The target was a bacterial Activator of Hsp90 ATPase homologue 1/2-like C-terminal domain-containing protein.

Target sequence: MDISKTYDLPFAASVVFAAWVSPRSVISPATRIEVDPRPGGKMRVFVDHPGGTDSTNGNFLEFVTNERLRYTWEWNNDGEETEITVDFGKTDIGTRIILTHIGFQKDTSRDMHDAGWDSYVAGLTELLQSSED

Starting nanobody, numbered sequentially along the chain: EVQLVESGGGLVQPGGSLRLSCAASGSIDSNGAMAWYRQAPGKGRELVAGILSNGRTIYADSVKGRFTISRDNAKNTLYLQMNSLRPEDTAVYYCAFAYGYYLTDTSASYWGQGTLVTVSS

In silico complex, binder last:
């Protein structure tokens, strides 16, 4: 029950990496992000809504600037702790992201996160395009 | 704010069918995800079926092939067609909405009050 995805973005790896770990890169449905961008630092995403707040808990296990992230990921302390690995590879036109996400206990949880990654990367791309202008 | 009102629950024999409806009102973001959850007596709430904002549908293994989720965006209404019902499907069924592509097995942004489905001889 694993996710494996590849994305090609037309931005430098340093730009994509910095955005990935920036608390200012708030991409819908997230409303707030807290990031301590270092090995062992916390990575938290918050989705505030009228019914309350959904949030993640995660810690960086591997933090190699502009190259690689590995961090834990668990929504709402629900007992399904997963692990994300992101490789940022340089290409002739920008960056190739290779993303794996492992540790899902249910297919429905994996499928929801799979759709979420496509939305996140689309939102990140829009954010970075707006910043170039 | 979102309000969700379920209807269509009731008593049905094993092998029977029911169609649940969920009327959504208030400021619904068309990019939100909607889902049905259920909670049997003495058990935790579990995801049954969902429609993500990109139109992708997901189903719990226990209902796959028997239940069909659909959404009428013009009416702001979510449906669950339940066929080949079994006693194990007895539960309170909840409609739920979440912003973005984002549901968990146990939580969502908004919940309905629930509608009881009893499958019994």

None of these binders was made or assayed; all structures and binding effects are predictions.

## Step 1: Tyr102Asn + Tyr110Asn

Replacing two tyrosines in the binder's CDR3 with asparagine gave a predicted loss. Tyr102 had rested against target Val47 and Trp75, and Tyr110 against target Pro50. The variant could not be placed reliably, but a small amide would probably cover these nonpolar surfaces poorly. The starting design remained the parent.

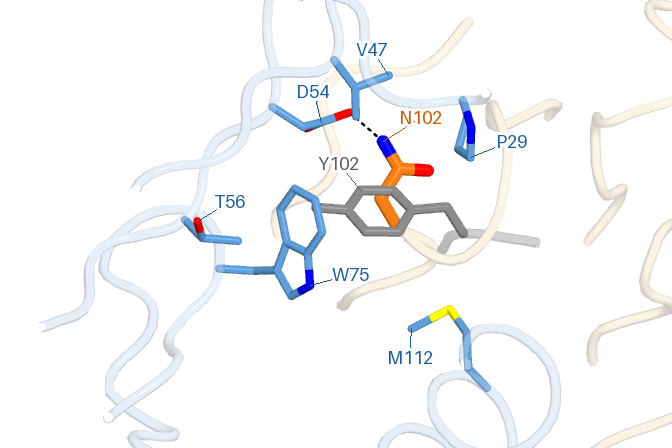
Tyr102Asn near target Val47, Trp75 and Met112, with the old side chain gray, the new one orange and target residues blue. Throughout, dashed lines are the polar contacts of just the one model drawn; some don't hold up in repeat predictions, and the text doesn't count them.

## Step 2: Ile58Tyr + Asp105Ala

Computed binding went down with Ile58Tyr + Asp105Ala, and neither was kept. In CDR2, Ile58 had lain against target Asp111 and Met112, while Asp105 in CDR3 made a salt bridge to target Lys106 and a hydrogen bond to Thr108. The new pose was uncertain, so either the added bulk or the missing carboxylate could have been responsible.

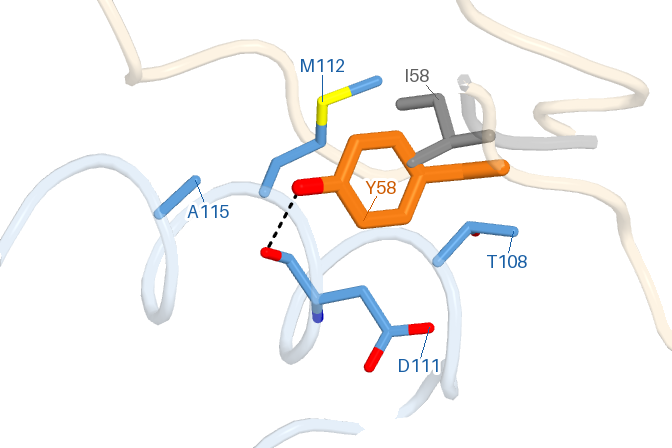
Ile58Tyr beside target Thr108, Asp111, Met112 and Ala115.

## Step 3: Leu103Val

Leu103Val, in CDR3, was predicted to bind better and became the parent. Leucine had packed against target Met112, which the shorter valine only grazed, and the pose shifted. Binder Asn54 gained a hydrogen bond to target Ser119. Binder Arg56 left its salt bridge with target Asp111 and settled against Ala115, near the like-charged Lys5. The gain may have come from this reseating, since valine itself contributed little contact.

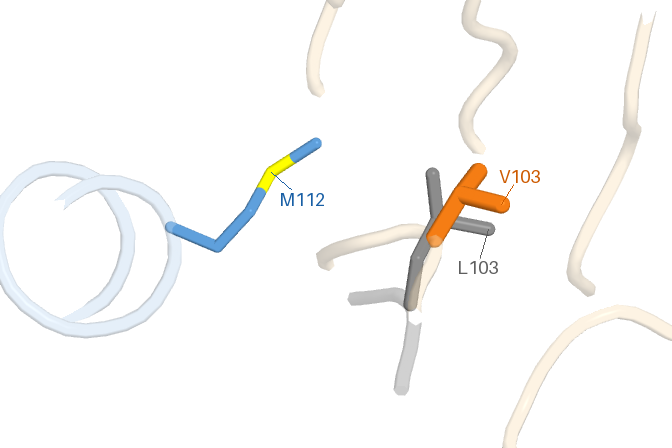
Leu103Val next to target Met112.

## Step 4: Gly100Pro

The predicted effect of Gly100Pro was strongly negative, and the parent stayed. This CDR3 glycine had only brushed target Pro29 and Val47, so its contacts did not explain the loss. No dependable pose emerged; proline's restricted backbone may have disturbed the loop that presented the neighboring aromatic residues.

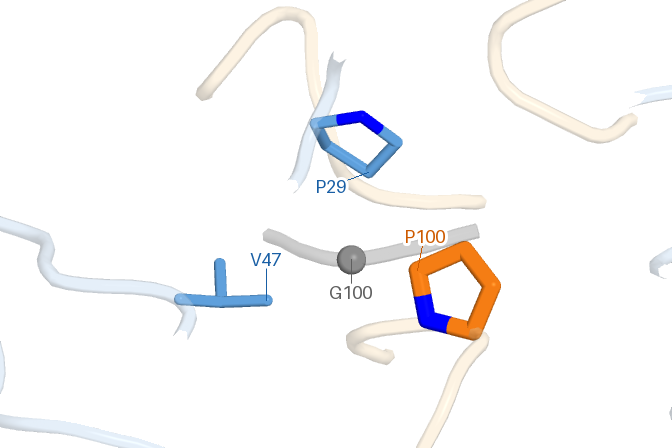
Gly100Pro, laid onto the parent's pose, near target Pro29 and Val47.

## Step 5: Arg56His + Ile58Met

The CDR2 pair Arg56His + Ile58Met brought a predicted loss and was dropped. Histidine kept the contact with target Ala115 and removed the like-charge approach to Lys5, but lost the salt bridge that Arg56 now made to Asp118. Methionine retained target Met112 while giving up Asp111. Histidine, shorter and mostly neutral, was probably a poorer partner for the acidic helix, though either substitution could have mattered.

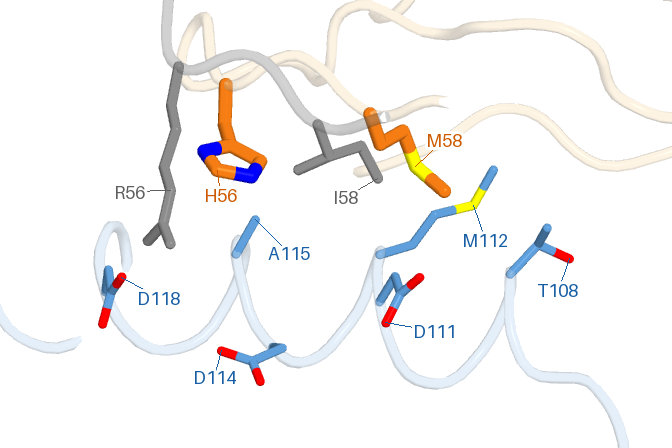
Arg56His + Ile58Met along target Asp111, Met112, Ala115 and Asp118.

## Step 6: Thr106Lys + Ser109Asn

With Thr106Lys + Ser109Asn in CDR3, the design was predicted to bind worse and was set aside. Binder Thr106 had made a backbone hydrogen bond to target Asn76 and another hydrogen bond to Asp78, whereas Ser109 scarcely reached target His49. The new contacts were unresolved. A long lysine may have fitted the threonine's site poorly, despite the nearby negative charge.

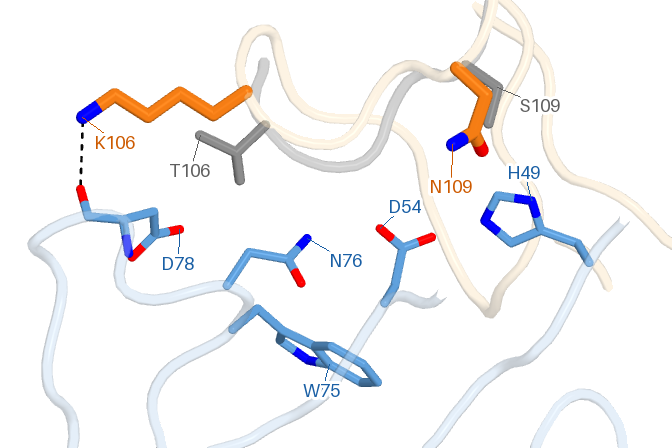
Thr106Lys + Ser109Asn with target His49, Asn76 and Asp78.

## Step 7: Gly50Thr + Tyr99Pro

Computed binding fell sharply with Gly50Thr + Tyr99Pro, leaving the parent unchanged. Gly50 in CDR2 had no persistent target contact, but Tyr99 in CDR3 had leaned on target His49 and Pro50. Proline removed that aromatic surface and constrained the backbone, while threonine may have crowded the binder itself. Without a reliable pose, both explanations remained tentative.

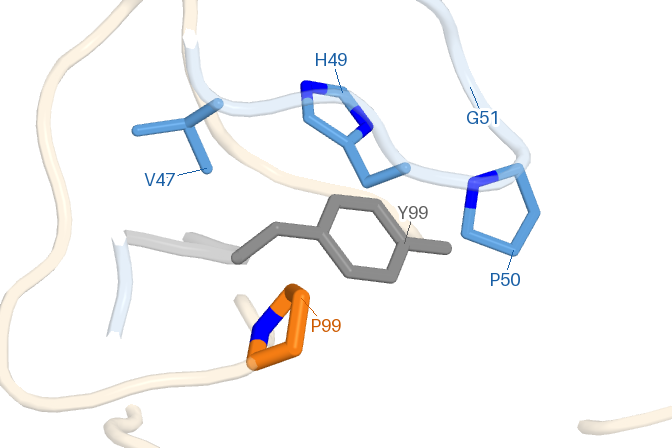
Tyr99Pro near target Val47, His49, Pro50 and Gly51.

## Step 8: Ile58Lys

Ile58Lys alone caused a large predicted loss and was discarded. Isoleucine had packed against target Asp111 and Met112, and the lysine variant found no convincing placement. Although the aspartate might seem to invite a positive charge, the result suggested that nonpolar packing against the helix mattered more here.

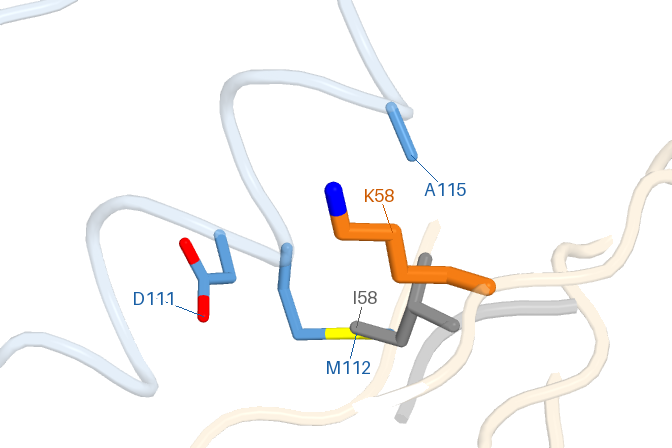
Ile58Lys beside target Asp111, Met112 and Ala115.

## Step 9: Ile58Leu + Tyr102Asn

The Ile58Leu + Tyr102Asn variant was predicted to bind far worse and was not retained. In this parent, Tyr102 hydrogen-bonded to target Trp75 and nestled among Trp75, Met112, His113 and Gly116. Asparagine probably could not fill that space, and leucine changed the branching that faced target Asp111 and Met112. The pose was uncertain, and the two effects could not be separated.

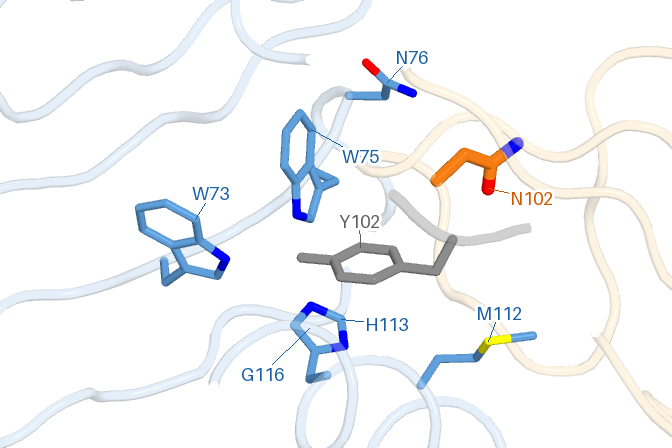
Tyr102Asn, superimposed on the parent's pose, among target Trp75, Met112, His113 and Gly116.

## Step 10: Gly50Asn + Ile58Leu

Gly50Asn + Ile58Leu had a strongly negative predicted effect, so the parent stood. Asparagine added a side chain where glycine had made no lasting target contact, and leucine replaced the isoleucine lying on target Asp111 and Met112. No trustworthy complex resulted. This part of CDR2 may have been sensitive to shape, but neither substitution was tried alone.

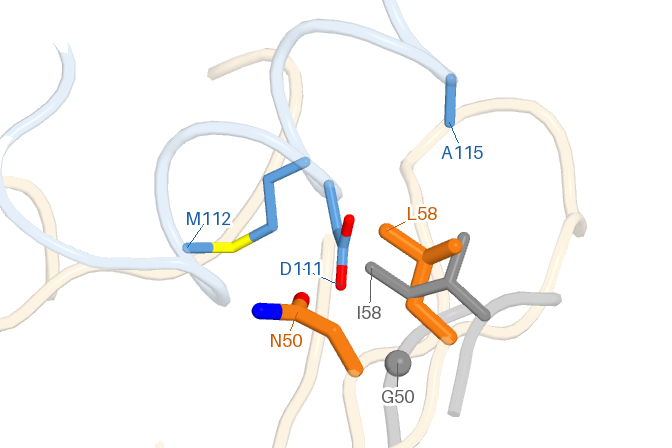
Gly50Asn + Ile58Leu with target Asp111, Met112 and Ala115.

## Step 11: Tyr102Ser

Tyr102Ser lowered computed binding and was not carried forward. Serine kept a hydroxyl but lacked the ring that had reached target Trp75, Met112, His113 and Gly116. Although its contacts could not be assigned, this single substitution supported a need for tyrosine's size and reach, consistent with both asparagine variants.

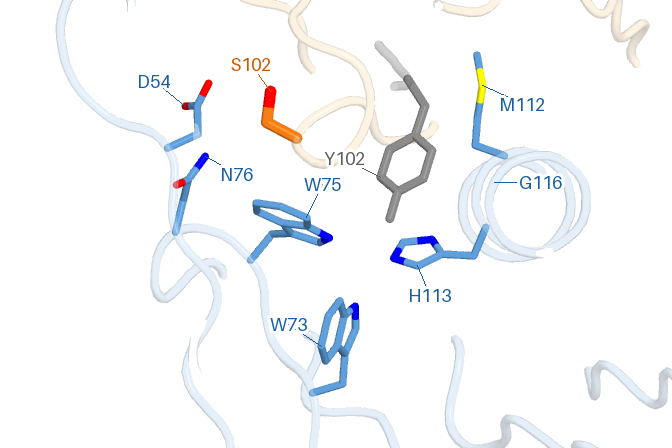
Tyr102Ser, overlaid on the parent's pose, near target Trp75, Met112, His113 and Gly116.

## Step 12: Thr57Ala + Tyr101Phe

Thr57Ala + Tyr101Phe gave a predicted gain, and both entered the parent. In CDR3, Tyr101 had touched target Pro29 and hydrogen-bonded to the Ser28 backbone. Phenylalanine instead lay against target Ala115, Gly116 and Ser119, whose small size plausibly let the ring approach the helix closely. Binder Thr106 gained packing against target Asn76, while the bonds from binder Asn54 to Ser119 and Arg56 to Asp118 disappeared. Position 57 in CDR2 made no stable target contact before or after, but an indirect contribution remained possible.

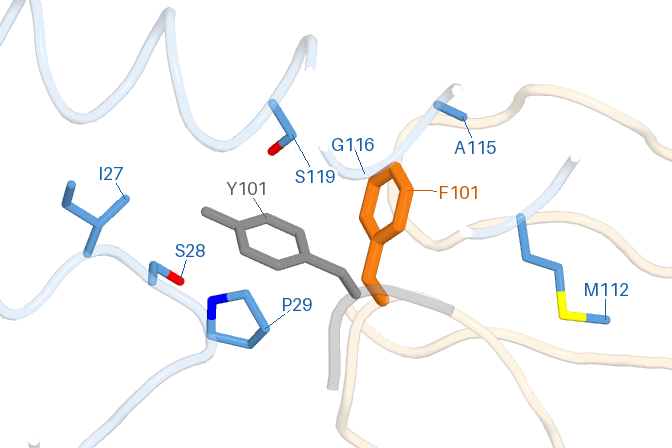
Tyr101Phe with target Ser28, Pro29, Ala115, Gly116 and Ser119.

## Step 13: Thr106Val

Computed binding dropped steeply with Thr106Val, so threonine stayed. Valine, similar in shape but with a methyl replacing the hydroxyl, still packed against target Asn76. However, both the side-chain and backbone hydrogen bonds to that residue vanished. Their loss was the likely cause, and a restored salt bridge from binder Arg56 to target Asp118 did not compensate.

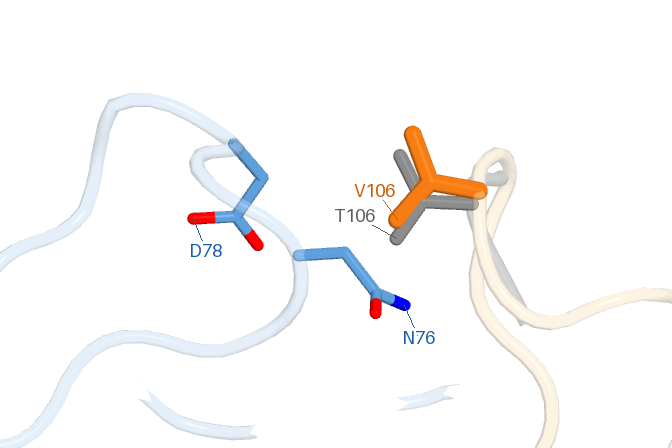
Thr106Val beside target Asn76 and Asp78.

## Step 14: Tyr59Gln + Ser107Lys

A large predicted loss followed Tyr59Gln + Ser107Lys, and both were dropped. Tyr59 in CDR2 had only skimmed target Thr108, as Ser107 in CDR3 had target Asp54 and Asn76. These light contacts explained little, and the variant's placement was unreliable. Lysine may have been too long, or the tyrosine may have supported the binder's own structure.

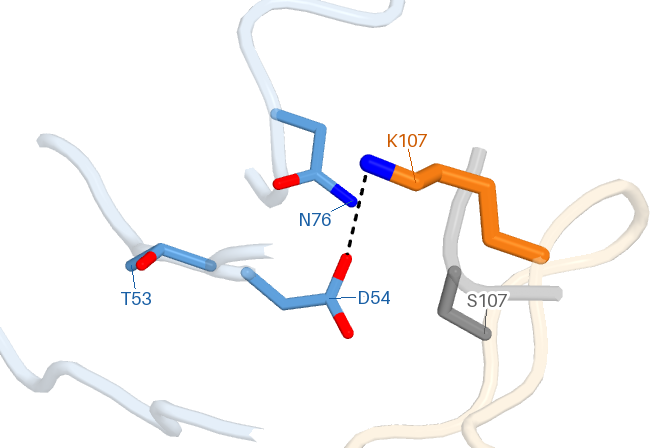
Ser107Lys near target Thr53, Asp54 and Asn76.

## Step 15: Ser107Thr + Ala108Val

The predicted effect of Ser107Thr + Ala108Val in CDR3 was strongly positive, and both were kept. Threonine preserved the hydroxyl, added a methyl and packed against target Asp54, which serine had hardly reached. Position 108 still had no consistent target contact. Elsewhere, binder Leu52 gained packing against target Met112, and Arg56 regained its salt bridge to Asp118. Binder Tyr102 gained packing against target Trp75 but lost hydrogen bonds to Trp75 and His113, and binder Leu47 left Met112. The two β-branched residues may have steadied the loop, though neither could be credited alone.

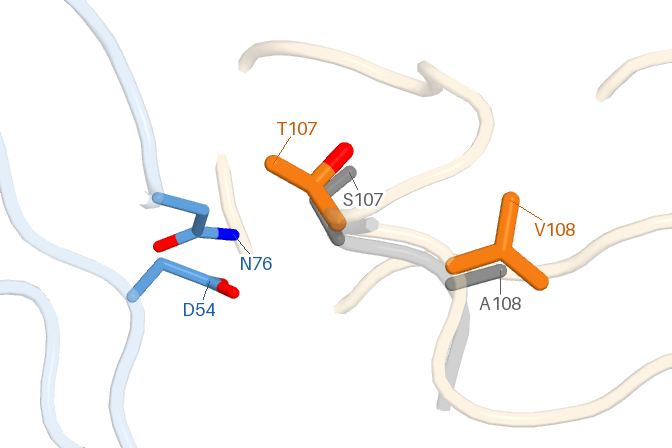
Ser107Thr + Ala108Val with target Asp54 and Asn76.

## What the predictions favored

The best design came from step 15 and carried Thr57Ala + Tyr101Phe + Leu103Val + Ser107Thr + Ala108Val. It was predicted to bind far better than the start, with a confidently modelled interface.

Final sequence: EVQLVESGGGLVQPGGSLRLSCAASGSIDSNGAMAWYRQAPGKGRELVAGILSNGRAIYADSVKGRFTISRDNAKNTLYLQMNSLRPEDTAVYYCAFAYGFYVTDTTVSYWGQGTLVTVSS

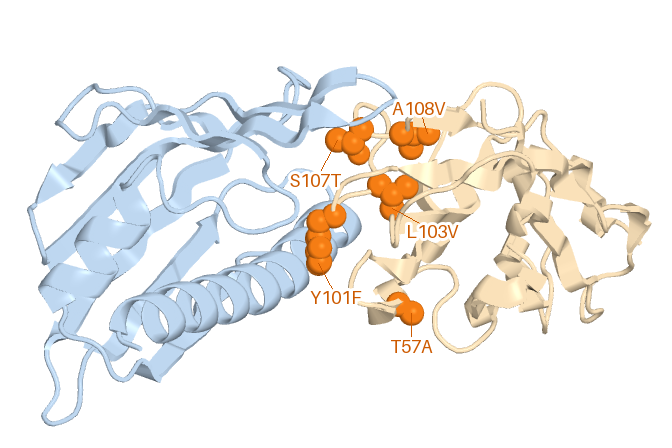
The final complex, with the target pale blue, the binder pale orange and side chains that differ from the start as orange spheres.

The predictions favored nonpolar coverage of the target helix around Met112, supplied by binder Leu52, Ile58 and Tyr102, with Thr104 alongside. Aromatic rings carried much of the CDR3 interface: Tyr99 on target His49 and Pro50, Phe101 on Pro29, Ala115, Gly116 and Ser119, and Tyr102 reaching Trp75 and His113.

Around these, the favored binder had an arginine at 56 paired with target Asp118, a hydrogen-bonding threonine at 106 against target Asn76, and a compact threonine at 107 against target Asp54. Valine was preferred to leucine at 103.

Single substitutions argued against lysine at binder position 58, proline at 100, a small polar residue at 102 and removal of the hydroxyl at 106. Enlarging binder Gly50, putting proline at 99 or adding lysine at 106 or 107 also accompanied predicted losses, though only in pairs, so those warnings were less certain.